Side-chain replacements in an antibody Fv directed at a sigma factor domain

The starting design was an antibody Fv of 230 residues, seated against a largely helical surface of an RNA polymerase sigma factor 70 region 4 type 2 domain-containing protein from Alphaproteobacteria. All structures and outcomes described here were computed rather than measured, and real binding may differ.

Target sequence: METVADSVDDLVLIDESPDQERIAIGKSRLEHLTAGFQRLDPKTRAIVQGRRVDGLSTREVALREGVSVSAVEKRLAKAMLFLSAWMRNF

Starting design: VH: QVELVQSGAEVKKPGESLKISCKGSGYTFNDDEIGWVRQAPGKGLEWMGEIHPDPSDTEYSPSFQGQVTISADKSISTAYLQWSSLKASDTAMYYCARQGMFTKYMDYWGQGTLVTVSS VL: DIALTQPASVSGSPGQSITISCTGTSSDGSKIGFASWYQQHPGKAPKLMIYENSKRPSGVSNRFSGSKSGNTASLTISGLQAEDEADYYCSSGDDKSGYVVFGGGTKLTVL

Residues are numbered sequentially along each chain, not by an antibody scheme. VH supplied most of the interface, with its three CDR loops gathered around the basic target residues Lys43, Lys74, Arg75 and Lys78 and a neighbouring hydrophobic patch that included Leu40 and Phe82. VL reached target Arg39 and Arg45. Each mutant was made from the best design so far and compared with it.

The first mutant carried VH p.Phe102Tyr, in CDR-H3, where the phenylalanine rested against target Leu40, Thr44, Lys78 and Phe82. With this replacement, the binder was expected to bind less tightly, and phenylalanine was kept. The mutant could not be placed reliably on the target, but an added hydroxyl may have been hard to accommodate in a largely nonpolar patch.

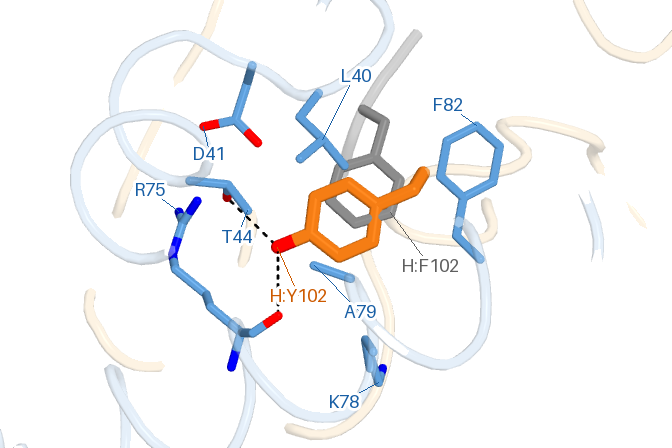
VH p.Phe102Tyr is shown with the old side chain in gray, the new one in orange and target residues, including Leu40, Thr44, Lys78 and Phe82, in blue. Dashes in these pictures mark polar contacts in a single prediction; some don't hold up in repeat predictions, and the text doesn't count them.

The replacement VL p.Lys31Arg altered a CDR-L1 lysine that had no consistent contact with the target. Predicted affinity decreased, so lysine stayed. No dependable binding geometry emerged, and the original contacts did not explain the result.

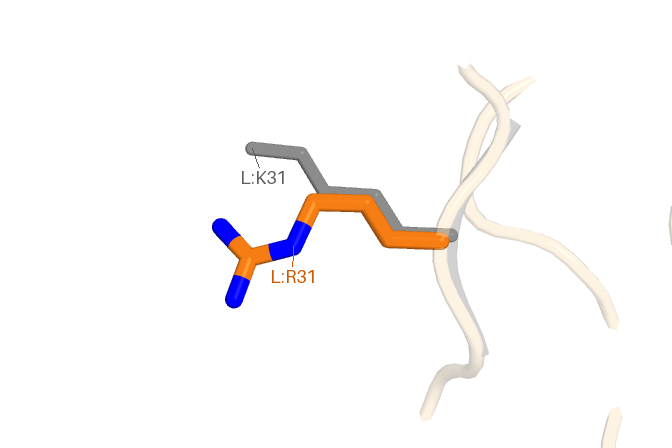
VL p.Lys31Arg is laid onto the earlier design's pose, with no target residue near enough to draw.

In CDR-H2, VH p.Asp57Ala removed a carboxylate that formed salt bridges with target Lys43 and Arg75. The sequence containing alanine was predicted to bind more loosely and was set aside. Its position on the target was uncertain, but a methyl group cannot pair with basic side chains, so the loss of those bridges was a likely cause.

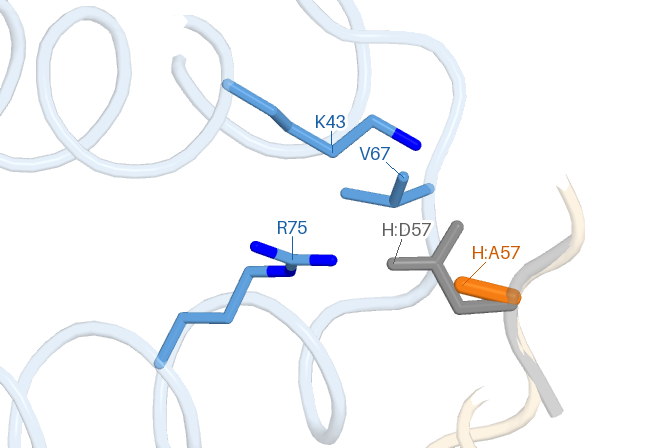
VH p.Asp57Ala is laid onto the earlier design's pose beside target Lys43, Val67 and Arg75.

The next mutant, VH p.Asp31Asn, changed a CDR-H1 residue that shared a backbone hydrogen bond with target Lys78. In the prediction, it appeared to compromise binding, and it was not retained. The complex could not be modelled with confidence. Asparagine has nearly the shape of aspartate, which suggested that negative charge mattered near the target's lysines.

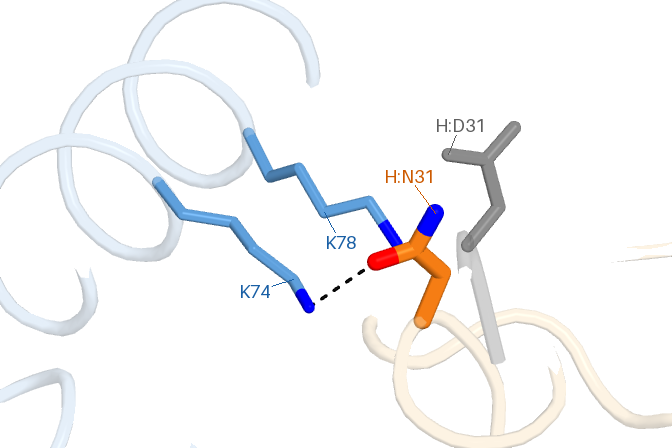
VH p.Asp31Asn is shown with target Lys74 and Lys78.

In CDR-L1, VL p.Phe34Gly removed a ring that lay against target Arg39. Compared with the best design so far, this mutant ranked lower for predicted binding and was dropped. It had no well-defined placement. Glycine offers no surface for an arginine to rest on, and it may also have loosened the loop.

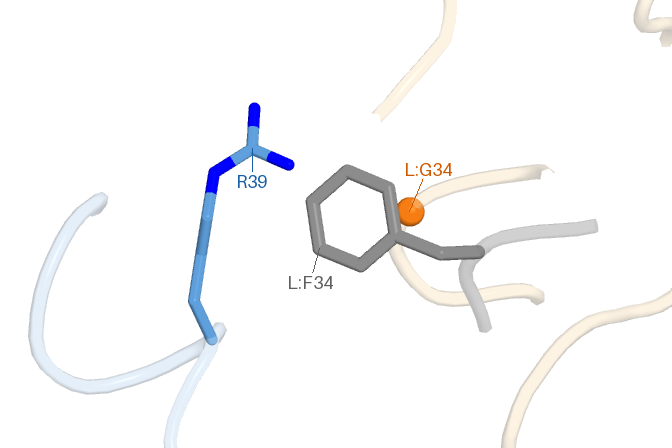
VL p.Phe34Gly is shown with target Arg39.

A double mutant combined VH p.Asp54Lys with VH p.Phe102Leu. The CDR-H2 aspartate had a backbone hydrogen bond with target Lys74, and the phenylalanine occupied the hydrophobic patch. Computed affinity declined, and neither replacement was kept. No trustworthy arrangement was obtained. Lysine may have been repelled by the basic surface, and leucine may have covered the patch less fully, but their effects could not be separated.

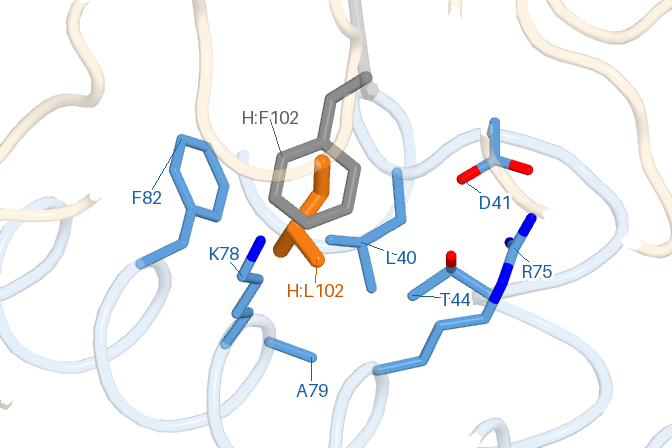
VH p.Phe102Leu is shown among target residues including Leu40, Thr44, Lys78 and Phe82.

Another mutant paired VH p.Asp54Asn, at the position bonded to target Lys74, with VL p.Gly98Ser, at a CDR-L3 glycine that grazed target Pro42. With both replacements, the binder was expected to bind less tightly, and the starting design remained the best so far. The new contacts were uncertain. Loss of negative charge or of glycine's backbone freedom could have been responsible.

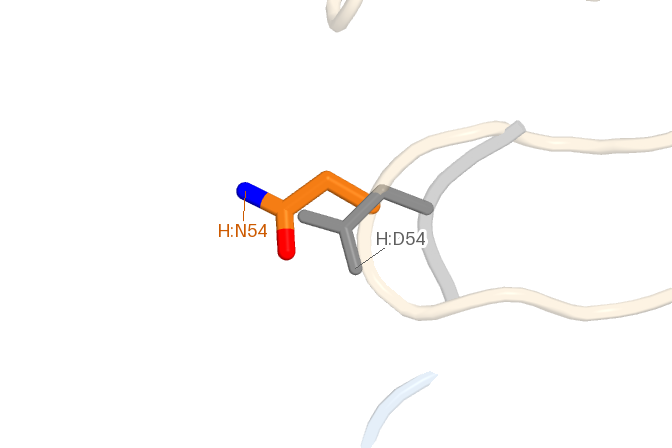
VH p.Asp54Asn is shown with no target residue close enough to draw.

The replacement VH p.His52Asp changed a CDR-H2 histidine that lay against target Lys74. The mutant's predicted affinity increased greatly, and it became the best design so far. The aspartate preserved the packing and added a salt bridge to the same lysine, which was the probable source of the gain. Elsewhere, VH Asp57 now met target Ala71, and VH Lys104 met target Asp41, although it also came close to the like charge of target Arg75.

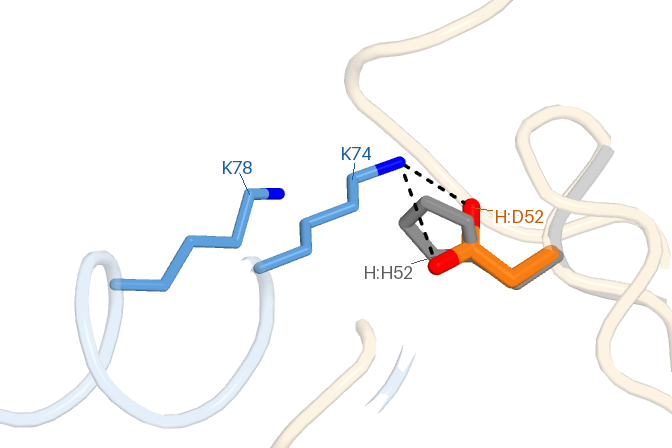
VH p.His52Asp is shown with target Lys74 and Lys78.

On this background, VH p.Asn30Glu altered a CDR-H1 residue that had a backbone hydrogen bond with target Lys74. The sequence containing glutamate was predicted to bind about as tightly as before and was not carried forward. The hydrogen bond persisted, and VH Phe102 gained a contact with target Ala79. The glutamate formed no salt bridge, which may explain why its charge brought no evident benefit here.

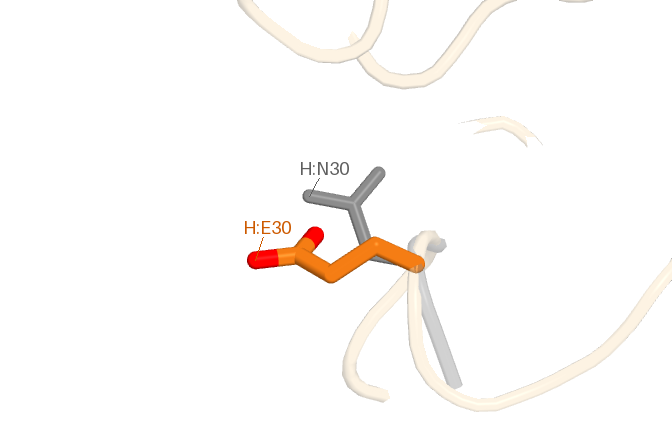
VH p.Asn30Glu is shown with no target residue within drawing range.

Next, VH p.Asn30Thr was combined with VL p.Ser97Thr. The asparagine had its backbone bond with target Lys74, while the CDR-L3 serine only brushed target Pro42. The pair appeared to boost predicted binding, and both replacements were carried forward. Each threonine kept its predecessor's contact. VH Glu59 came to rest against target Lys43, and VH Lys104 no longer sat close to target Arg75. Relief of that repulsion may have helped, though this mutant alone could not show which replacement mattered.

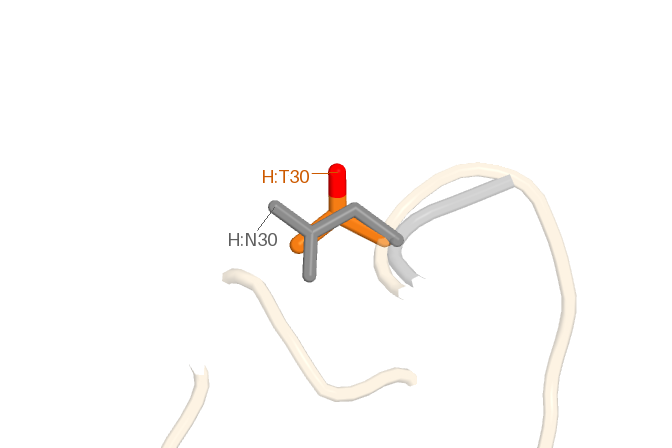
VH p.Asn30Thr is shown with no target residue near enough to include.

The mutant VH p.Pro55Val replaced a CDR-H2 proline that nestled against target Ser70 and Ala71. It ranked far below the best design so far for predicted binding, and proline was retained. The binder shifted, leaving valine only skimming target Ala71 and Arg75. New salt bridges joined VH Asp32, Asp52 and Asp54 to target Lys78, Arg75 and Lys74, respectively. However, VH Glu33 lost its bridge to target Arg75, and target Lys74 lost its packing with VH Asp52 and its backbone bond with VH Asp54. Proline's rigid ring probably maintained a fit for which the new charge pairs could not compensate.

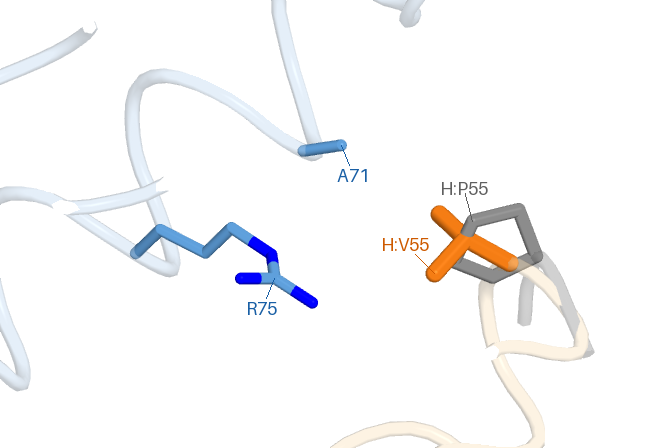
VH p.Pro55Val is shown with target Ala71 and Arg75, with the old binder laid onto the new pose.

The combination of VH p.Asp57Ser and VH p.Phe102Trp changed both the acid that bridged target Lys43 and Arg75 and the ring in the hydrophobic patch. Computed affinity declined steeply, and the pair was discarded. No reliable structure of the complex emerged. Serine lacks the charge for those bridges and tryptophan may have been too bulky, but the loss could not be assigned to either alone.

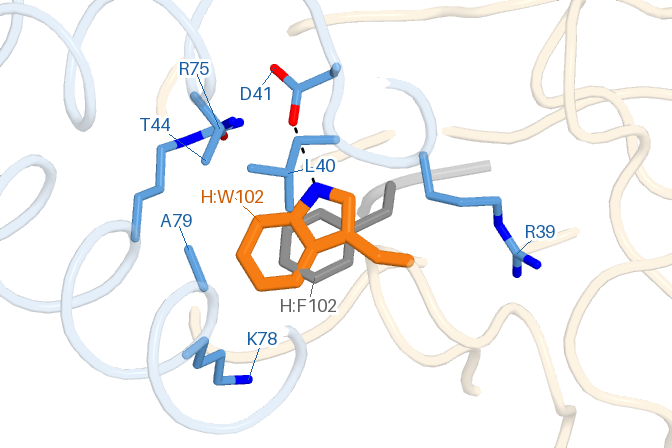
VH p.Phe102Trp is shown among target residues including Leu40, Asp41, Thr44 and Lys78.

The replacement VH p.Asp57Glu lengthened the partner of target Lys43 and Arg75 by one methylene group. With glutamate, the binder was expected to bind less tightly, so aspartate stayed. The longer side chain made no lasting target contact, and VH Glu59 lost its contact with target Lys43. Together with the alanine mutant, this suggested that the site needed both a negative charge and the short reach of aspartate.

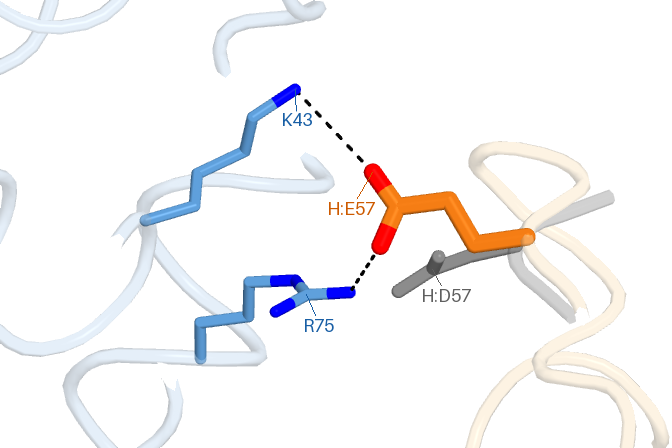
VH p.Asp57Glu is shown with target Lys43 and Arg75, with the old binder laid onto the new pose.

The mutant VL p.Thr97Ser restored the original residue where threonine lightly touched target Pro42. Predicted affinity was roughly maintained, and the best design so far kept its threonine. Serine made the same glancing contact, while VH Glu59 no longer lay against target Lys43. That packing therefore seemed dispensable, and the earlier gain from the paired threonines probably owed more to VH Thr30.

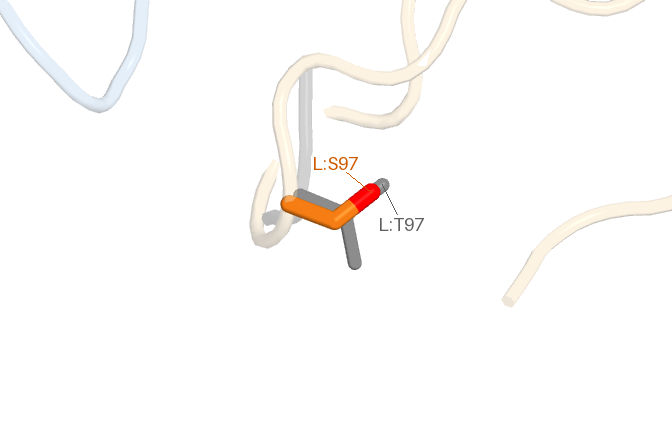
VL p.Thr97Ser is shown with no target residue close enough to draw.

In CDR-H3, VH p.Gly100Asp replaced a glycine that had no persistent contact with the target. The sequence containing aspartate was predicted to bind more tightly, and the replacement was kept. The aspartate had no stable target partner either, so direct contacts did not explain the gain. Longer-range attraction to the basic surface or a less flexible loop may have contributed.

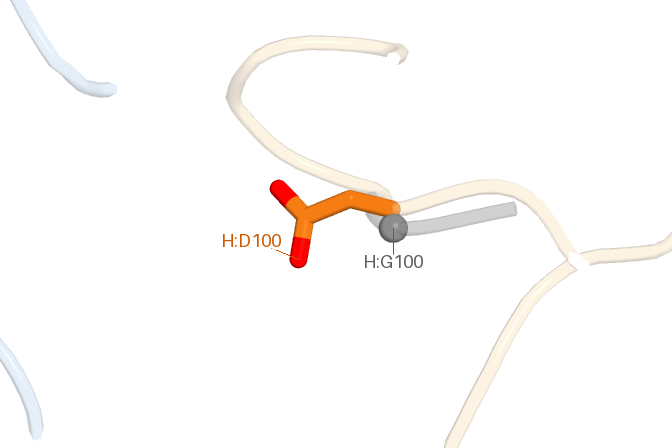
VH p.Gly100Asp is shown with no target residue within drawing range.

The best design overall carried VH p.Asn30Thr, p.His52Asp and p.Gly100Asp together with VL p.Ser97Thr. It ranked far above the starting design for predicted binding, and its interface was modelled with confidence. In that model, VH Glu59 formed a salt bridge with target Lys43, and the backbones of VH Phe102 and target Asp41 shared a hydrogen bond. VL Glu52 bridged to target Arg39, although the like charge of VL Lys55 lay near that arginine.

Final design: VH: QVELVQSGAEVKKPGESLKISCKGSGYTFTDDEIGWVRQAPGKGLEWMGEIDPDPSDTEYSPSFQGQVTISADKSISTAYLQWSSLKASDTAMYYCARQDMFTKYMDYWGQGTLVTVSS VL: DIALTQPASVSGSPGQSITISCTGTSSDGSKIGFASWYQQHPGKAPKLMIYENSKRPSGVSNRFSGSKSGNTASLTISGLQAEDEADYYCSSGDDKTGYVVFGGGTKLTVL

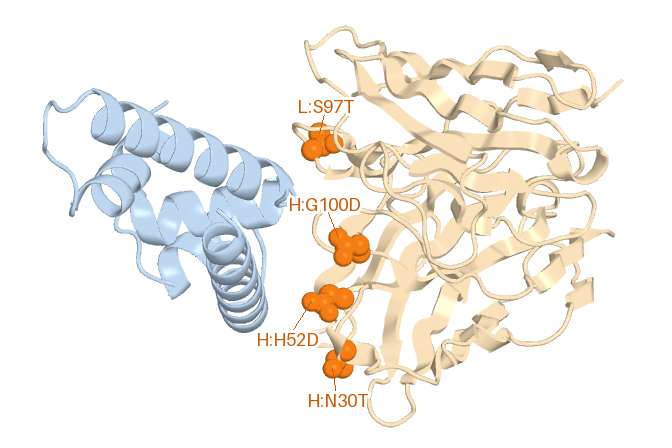
The whole final complex is shown with the target in pale blue, the binder in pale orange and the side chains that differ from the start as orange spheres.

Overall, the predictions favored acidic side chains placed precisely against the target's basic surface: VH Asp52 at target Lys74, VH Glu33 at target Arg75, and VH Asp57 between target Lys43 and Arg75. They also favored aspartate at VH 31 and 100 and, less certainly, aspartate at VH 54 and threonine at VH 30. For packing, they favored VH Pro55 against target Ser70 and Ala71, VH Phe102 in the hydrophobic patch, and VL Phe34 against target Arg39. VH Met101, against target Arg75 and Lys78, and VL Asp95, bonded to target Arg45, belonged to the interface but, like VH Glu33, were never varied. The changes to avoid were neutralizing VH Asp31, neutralizing or lengthening VH Asp57, exchanging VL Lys31 for arginine, giving up the rings of VH Pro55 or VL Phe34, and adding a hydroxyl to VH Phe102.